Substitutions in a nanobody designed against RNA polymerase subunit Rpo7

The target was DNA-directed RNA polymerase subunit Rpo7 from the Stenosarchaea group.

Target sequence, possibly a single domain of the protein: MYKRVRLTDTVEVPPKHLADVSNERVKALLQDKLEGRMDEDVGSVVSVIDVHDIGEGAVLPNRPGVYYEAEFDALTYDPDMQEVIDGTVVETVEFGAFVGIGPVDGLLHVSQITDEYLTFDGANQQLASSDSDKTLGVDDAVRARIVTKSIDERNPRDSKIGLTAKQPGLGKHEWLESEQRRREQQGESVEEAN

Starting nanobody, numbered sequentially along the chain: EVQLVESGGGLVQPGGSLRLSCTASGMLSNVRAMGWYRQAPGNQRELAATITSLGYLDYADSVKGRFTISRDKNTVYLQMNSLKPEDTAVYYCHLLRRSRNGRFINYWGQGTQVTVSS

Here is the predicted structure of the unmutated complex.
Amino acid sequence: MYKRVRLTDTVEVPPKHLADVSNERVKALLQDKLEGRMDEDVGSVVSVIDVHDIGEGAVLPNRPGVYYEAEFDALTYDPDMQEVIDGTVVETVEFGAFVGIGPVDGLLHVSQITDEYLTFDGANQQLASSDSDKTLGVDDAVRARIVTKSIDERNPRDSKIGLTAKQPGLGKHEWLESEQRRREQQGESVEEAN
Amino acid sequence: EVQLVESGGGLVQPGGSLRLSCTASGMLSNVRAMGWYRQAPGNQRELAATITSLGYLDYADSVKGRFTISRDKNTVYLQMNSLKPEDTAVYYCHLLRRSRNGRFINYWGQGTQVTVSS
């Protein structure tokens, strides 16, 4: 879920910039610190928007710069466990596909894509079934469920989100449309996952 | 890299309308958001509107109900209605992209002037 939130955080202004501590400089430092990080409380910081207030500077022992507390707006995204989302494949690898789900990527492991056996075709940058003409490649649209979320506190940009498309109503959009047509020809309706 | 080309700025009377457009080119994989920021003389650059890759819309309170952001592929538009003198600013196109190593990269256009005066 995307949210616009008001946050406070600190940044170190290096000595070369201490004569010009402006909202724009503090915003750039906050962007470098926060954008792309996933935090347990606020989720992923997508964008640092506006800096509203900059506190007084503080000098810390053994640090060359001055620390400022800033109040600012941020756009955040916090993925919910078990949420069904529509995403786009951004990269395929031998063990699966990375799927863009808003500002972050989830991993759709090769075993979680479909019931068929898939192999990686590096020449075409896609995963392909040996049992049918199904493929999954970059820019393909998929419907998936968030099934794991692991925050890496040491390296927040390395946090992991696990996906599955191996449930009723999930999968590549193309496959879902084909299944719907096949069921209508047989007098059945395809039920979507809730 | 990414290049952003804005157009649609100009001089308009209060109550008038303008439509800004911005076309992105270059390395456009993993675009996470596109939008518009503005900077009036003597002020800091501030958000006007943004649209995310999942279609979430965020507007500054000062433009809600008057401005509408939309996106068609690699082009973002800002329809500005009921323009006021306080909307006078340089409007900058913004693009947020995620690199393969997880870094977020902010790109800016050169800006287009919007002037609202009688």

All structures and changes in binding were computational predictions, and none was checked by experiment.

1. With threonine in place of Asn30, in CDR1, the nanobody was predicted to bind far better. The starting design could not be placed on the target with confidence, whereas this mutant could. Thr30 itself made no persistent contact with the target, so the effect was probably indirect, perhaps through the conformation of the loop. The mutant became the incumbent.

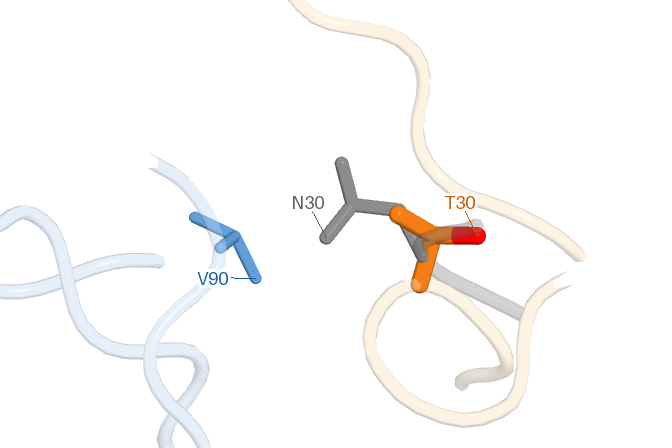
Threonine in place of Asn30 near target Val90, with the old side chain in gray, the new one in orange and target residues in blue. Dashes in these pictures mark polar contacts in a single prediction; the description keeps to bonds found in a majority of the models.

2. Valine in place of Leu96, in CDR3, left predicted affinity about the same. Leucine had packed against Val46 on a strand of the target, while the shorter valine only grazed Val46 and Ser47. The position appeared to tolerate looser contact from a side chain that was still nonpolar. The incumbent was retained.

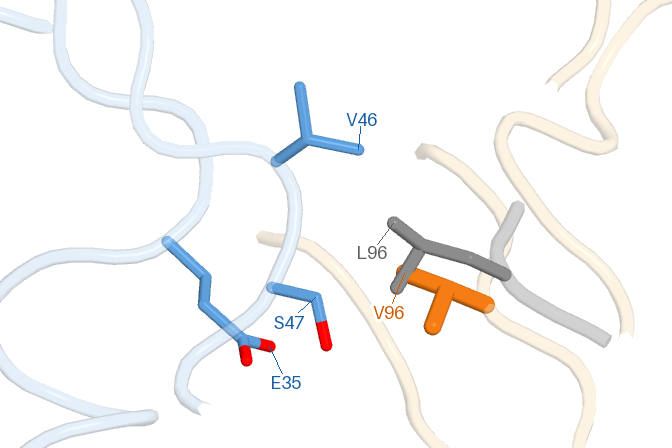
Valine in place of Leu96, shown with target Glu35, Val46 and Ser47.

3. The mutant with threonine in place of Leu54, in CDR2, was expected to be a weaker binder. Leucine had rested against a largely hydrophobic patch formed by target Tyr2, Tyr77, Ile85 and Gly102. Threonine made only marginal contact with Tyr2, Asp86, Ile101 and Gly102, and the hydrogen bond from nanobody Thr52 to target Tyr2 disappeared. A smaller, more polar side chain probably covered this patch poorly. Leu54 was kept.

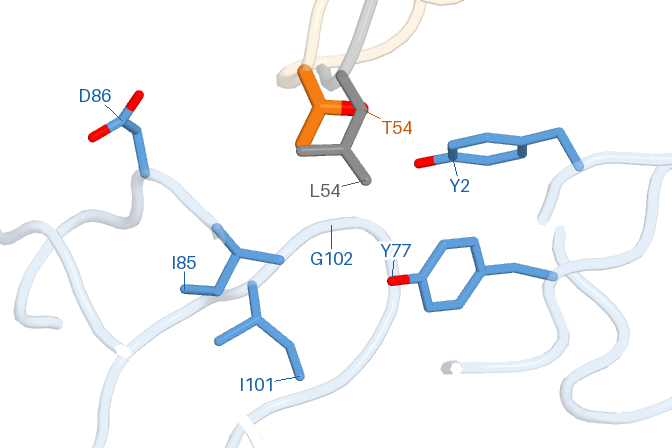
Threonine in place of Leu54, shown with target Tyr2, Tyr77, Ile85, Asp86, Ile101 and Gly102.

4. Phenylalanine in place of Leu96 was computed to be roughly neutral. The ring packed against target Val46, as leucine had. Elsewhere, nanobody Arg32 gained a hydrogen bond to the backbone of target Val104, while nanobody Phe104 lost its packing against target Pro103 and nanobody Asn106 lost its hydrogen bond to target Glu35. The larger side chain seemed to be accommodated through a trade of contacts with no net benefit, and the incumbent stood.

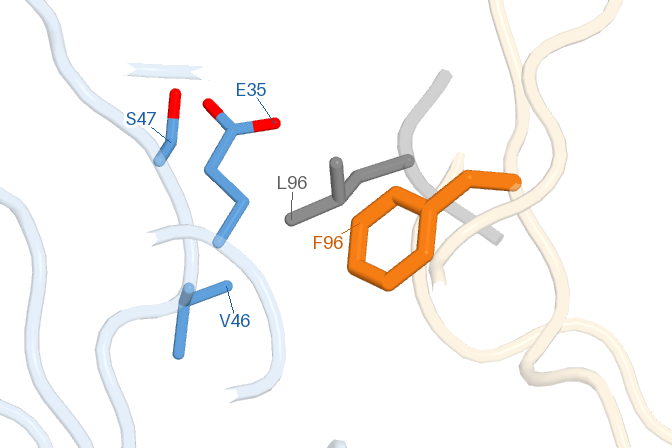
Phenylalanine in place of Leu96, shown with target Glu35, Val46 and Ser47.

5. Predicted affinity decreased with asparagine in place of Asp58, in CDR2. Aspartate had formed a salt bridge with target Arg4, whereas its uncharged counterpart merely brushed Arg4 and Ile49. New hydrogen bonds from nanobody Arg32 to the backbone of target Pro103 and Val104 did not make up the difference. The likely cost was that asparagine gave up the charge pair without offering any other firm contact with Arg4. The substitution was not carried forward.

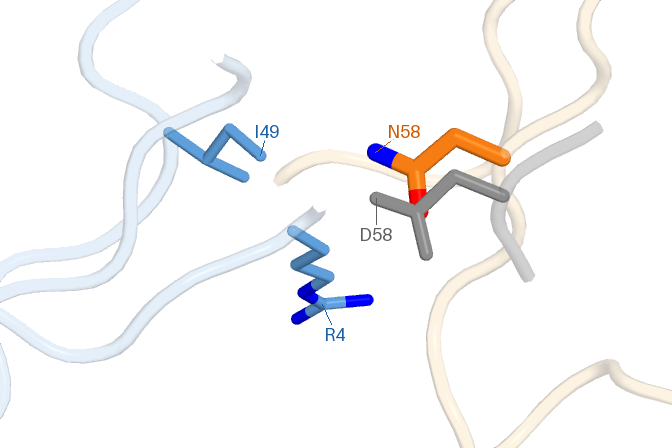
Asparagine in place of Asp58, shown with target Arg4 and Ile49.

6. With isoleucine in place of Tyr56, in CDR2, the nanobody was predicted to bind far worse. Tyrosine had packed against target Tyr2 and Leu75, and without it no reliable model of the complex emerged. Because isoleucine is hydrophobic too, the result suggested that this surface called for the reach or flat face of the aromatic ring. Tyr56 was kept.

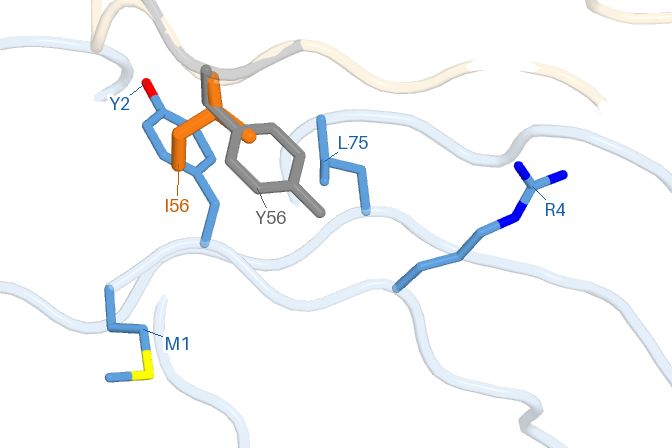
Isoleucine in place of Tyr56, with the mutant laid onto the incumbent's pose beside target Met1, Tyr2, Arg4 and Leu75.

7. Asparagine in place of Leu54 was computed to be highly unfavorable. Leucine's contacts with target Tyr2, Tyr77, Ile85 and Gly102 gave way to a complex whose arrangement was uncertain. Asparagine is close to leucine in shape, but its amide is costly to bury without hydrogen-bonding partners. Together with the threonine mutant, this pointed to a need for nonpolar bulk at position 54. The incumbent was unchanged.

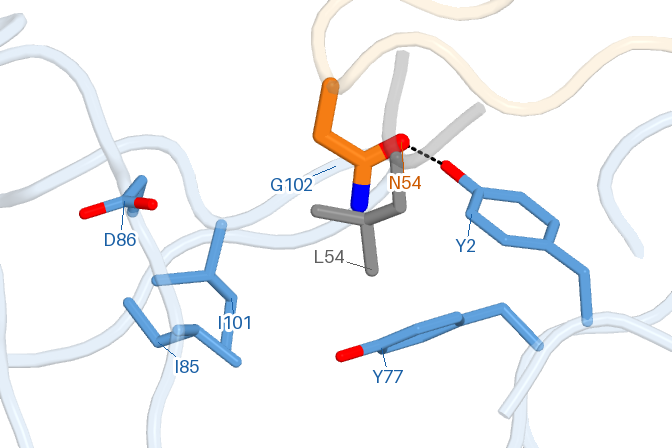
Asparagine in place of Leu54, shown with target Tyr2, Tyr77, Ile85, Asp86, Ile101 and Gly102.

8. The mutant with aspartate in place of Leu96 was expected to be a much weaker binder. Leucine had packed against target Val46, but the aspartate mutant could not be positioned with confidence. Since both valine and phenylalanine had been tolerated, charge was a likelier cause than size: a carboxylate would have to shed water to lie against a nonpolar residue. The substitution was discarded.

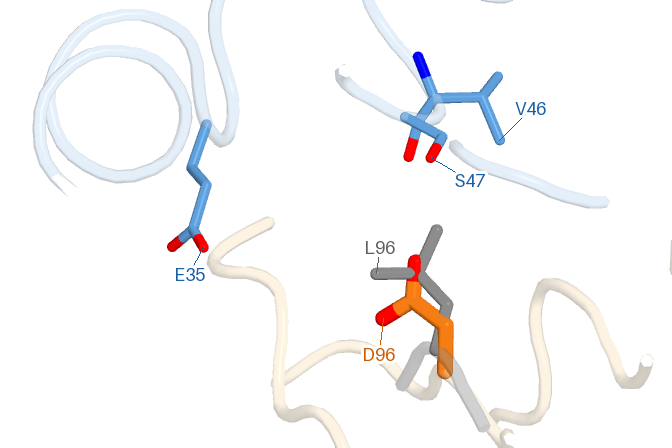
Aspartate in place of Leu96, shown with target Glu35, Val46 and Ser47.

9. Tryptophan in place of nanobody Gly102, in CDR3, sharply decreased predicted affinity. Glycine had only skimmed target Glu35, Gly36 and Arg157, yet the mutant had no well-defined binding mode. There may have been no room for an indole ring, or the loop may have relied on backbone angles that glycine adopts most easily. This one substitution could not distinguish the two explanations. Glycine was retained.

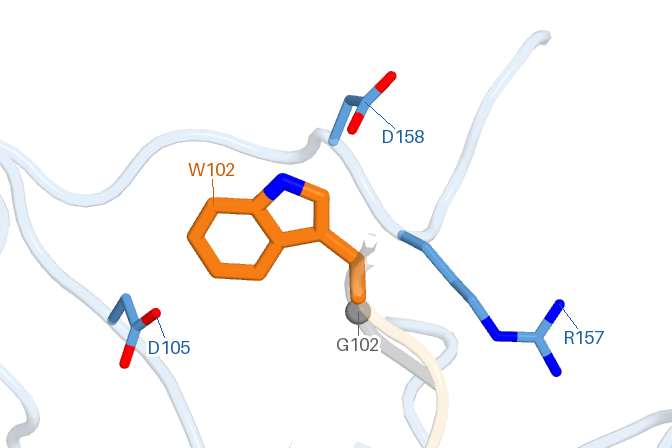
Tryptophan in place of nanobody Gly102, with the mutant laid onto the incumbent's pose beside target Asp105, Arg157 and Asp158.

10. With asparagine in place of Tyr56, the nanobody was predicted to bind worse. It settled into a different pose, in which Asn56 lay against target His109 instead of Tyr2 and Leu75. As with isoleucine, removing the ring cost the original binding mode, which suggested that Tyr56 helped to fix the nanobody's orientation. The incumbent remained in place.

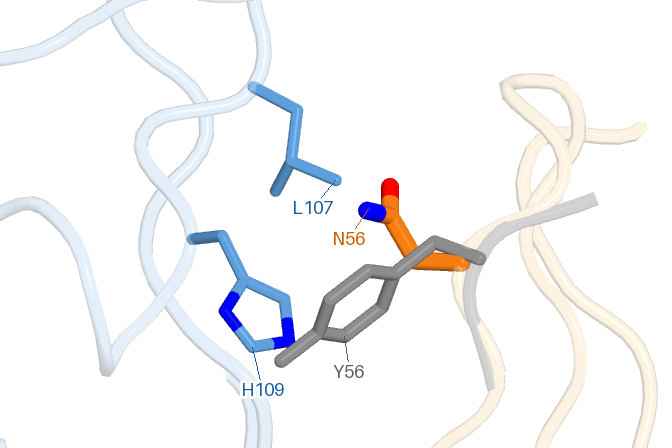
Asparagine in place of Tyr56, with the incumbent laid onto the mutant's pose beside target Leu107 and His109.

11. Glutamine in place of Arg103, in CDR3, was computed to be unfavorable. Arginine had formed a salt bridge with target Asp32 and had packed against target Arg157, despite bringing two positive charges close together. Glutamine made only slight contact with either residue. The salt bridge and packing had apparently been worth more than any relief from repulsion, and Arg103 was kept.

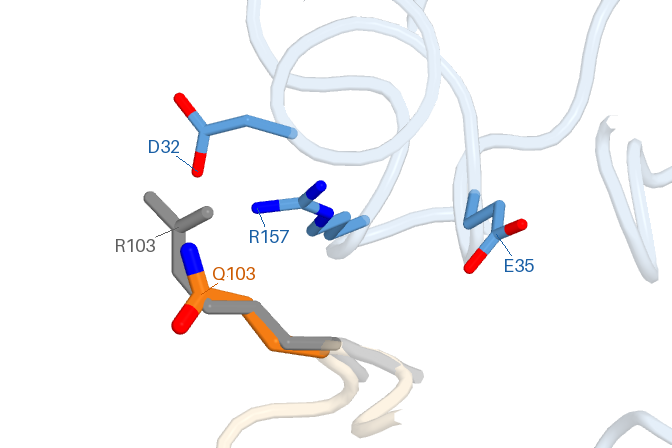
Glutamine in place of Arg103, shown with target Asp32, Glu35 and Arg157.

12. The mutant with phenylalanine in place of Asp58 was predicted to bind far worse. The salt bridge to target Arg4 was no longer possible, and no trustworthy pose was found. The drop was larger than with asparagine, which also lacked the charge, so the bulky, rigid ring may have fitted poorly beside Arg4. The incumbent was retained.

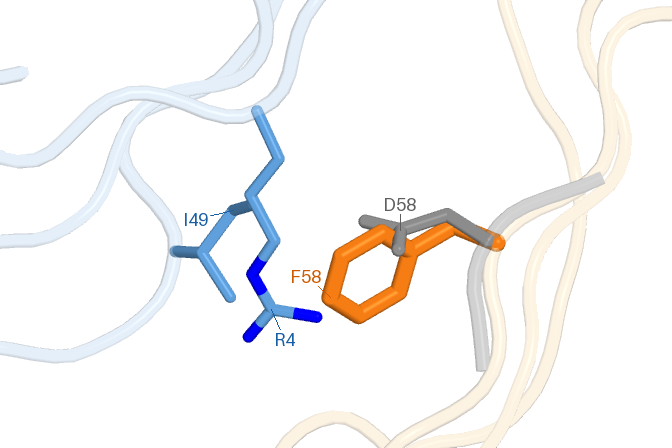
Phenylalanine in place of Asp58, with the mutant laid onto the incumbent's pose beside target Arg4 and Ile49.

13. Predicted affinity fell with asparagine in place of Arg103. Where arginine had reached both target Asp32 and Arg157, asparagine kept no lasting contact with the target. Two neutral amides had now fallen short here, consistent with a need for arginine's length, its positive charge or both. The substitution was not adopted.

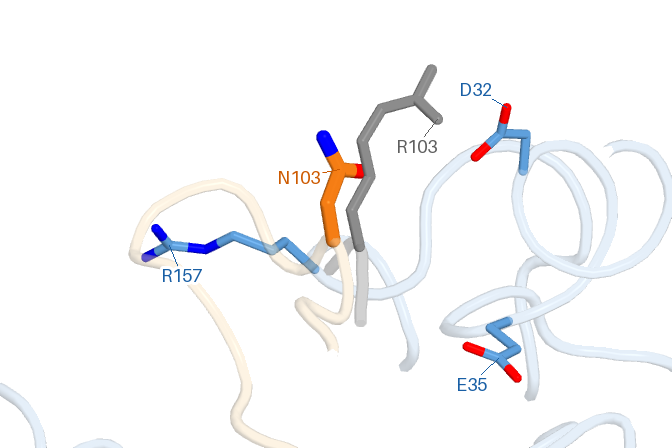
Asparagine in place of Arg103, shown with target Asp32, Glu35 and Arg157.

14. The mutant with isoleucine in place of Leu96 was expected to be a stronger binder. Packing shifted from target Val46 to the adjacent Ser47. Isoleucine has the volume of leucine but branches nearer the backbone, as valine does, and that combination may have fitted the strand better than the other side chains tried. The contacts alone did not establish why. This mutant, carrying Thr30 and Ile96, became the incumbent.

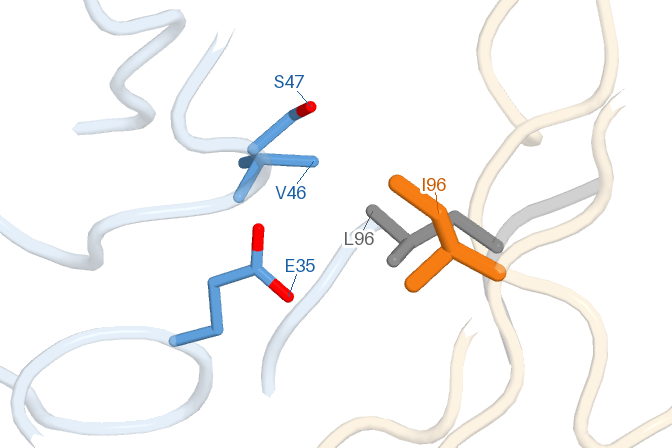
Isoleucine in place of Leu96, shown with target Glu35, Val46 and Ser47.

15. Glutamine in place of Arg32, in CDR1, increased predicted affinity. Arginine had formed a hydrogen bond to the backbone of target Gly102, packed against target Pro103 and made a salt bridge with target Asp105. Glutamine kept only the packing against Pro103, so its own contacts did not explain the gain. However, nanobody Arg103 no longer lay close to the like charge of target Arg157, and nanobody Arg98 also paired with Asp105, which may have made Arg32 dispensable. Gln32 joined Thr30 and Ile96 in the new incumbent.

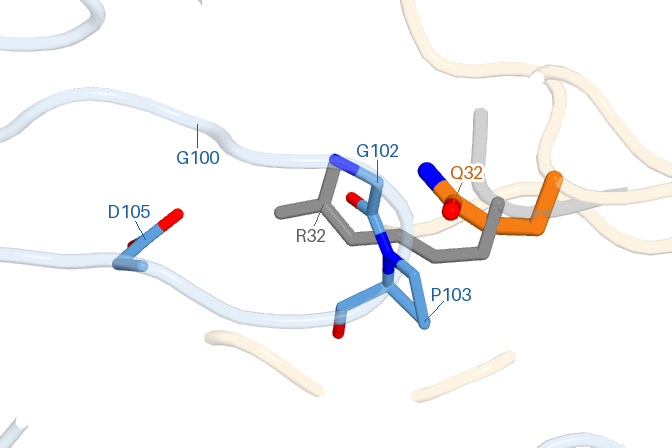
Glutamine in place of nanobody Arg32, shown with target Gly100, Gly102, Pro103 and Asp105.

16. With leucine in place of Asp58, the nanobody was predicted to bind about as well as the incumbent. Aspartate had both packed against target Arg4 and formed a salt bridge with it, and leucine preserved the packing alone. The charge was therefore apparently not essential, at least in this background. A medium-sized nonpolar side chain may have compensated through close contact, which asparagine and phenylalanine had not achieved in an earlier incumbent. Asp58 was kept.

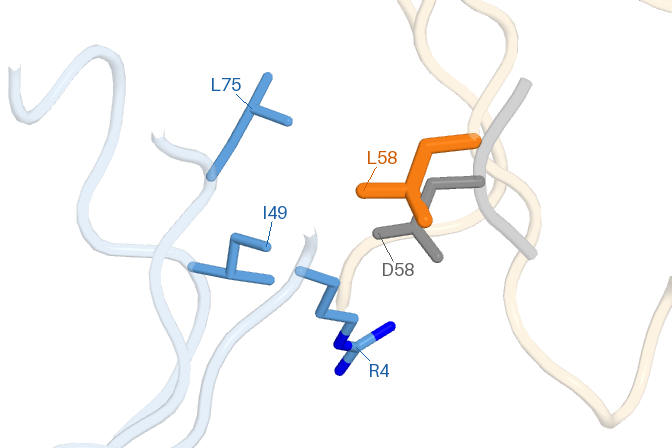
Leucine in place of Asp58, shown with target Arg4, Ile49 and Leu75.

17. Lysine in place of Arg98, in CDR3, made little difference to predicted affinity. Lysine maintained the salt bridge with target Asp105 and added a hydrogen bond to the backbone of target Pro103, while nanobody Gln32 lost its packing against that proline. Either long, positively charged side chain appeared able to serve Asp105. The incumbent was retained.

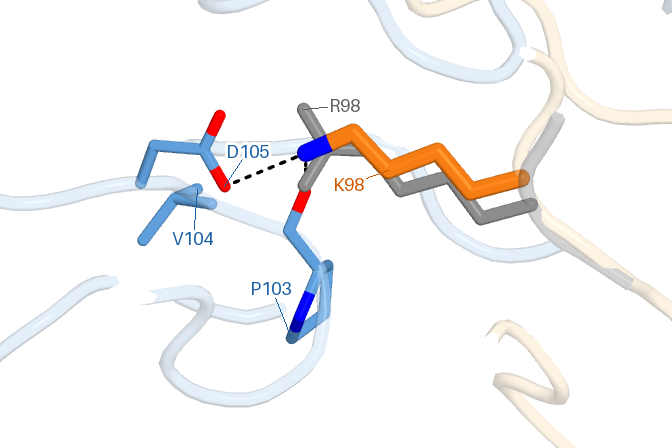
Lysine in place of Arg98, shown with target Pro103, Val104 and Asp105.

The best design overall was mutant 15, with threonine in place of Asn30, glutamine in place of Arg32 and isoleucine in place of Leu96. Its interface was modelled with confidence, and it was predicted to bind far better than the starting nanobody.

Final sequence: EVQLVESGGGLVQPGGSLRLSCTASGMLSTVQAMGWYRQAPGNQRELAATITSLGYLDYADSVKGRFTISRDKNTVYLQMNSLKPEDTAVYYCHLIRRSRNGRFINYWGQGTQVTVSS

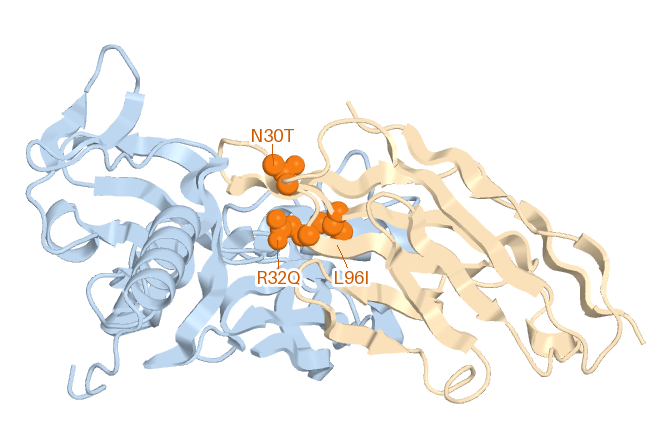
The whole final complex, with the target in pale blue, the nanobody in pale orange and the side chains that differ from the start as orange spheres.

The predictions favored a nanobody that covered the hydrophobic surface around target Tyr2 with CDR2. This called for nonpolar bulk at position 54, against target Tyr2, Tyr77 and Gly102, and the tyrosine ring at position 56, against target Tyr2 and Leu75. Position 58 needed to engage target Arg4, either as aspartate or through the packing of leucine. In CDR3, the predictions favored a nonpolar residue at position 96, best of all isoleucine against target Ser47, and a positive charge at position 98 for target Asp105. Arginine was preferred to neutral amides at position 103, although it was not among the principal contacts of the final model. In CDR1, glutamine was favored at position 32, against target Pro103, and threonine at position 30, without direct contact.

Several residues that were never substituted completed the modelled interface. Nanobody Phe104 packed against target Glu35, Gly36, Val46 and Pro103, and nanobody Asn106 formed a hydrogen bond with that glutamate. In CDR2, Thr52 rested against target Tyr2 and the backbone of Tyr59 bonded to target Arg4. From the framework, Gln44 formed a hydrogen bond with target Asn23, and Leu47 lay against target Ile49.

On the nanobody, the predictions argued against polar residues at position 54, loss of the ring at 56, asparagine or phenylalanine at 58, a negative charge at 96 and tryptophan in place of the glycine at 102.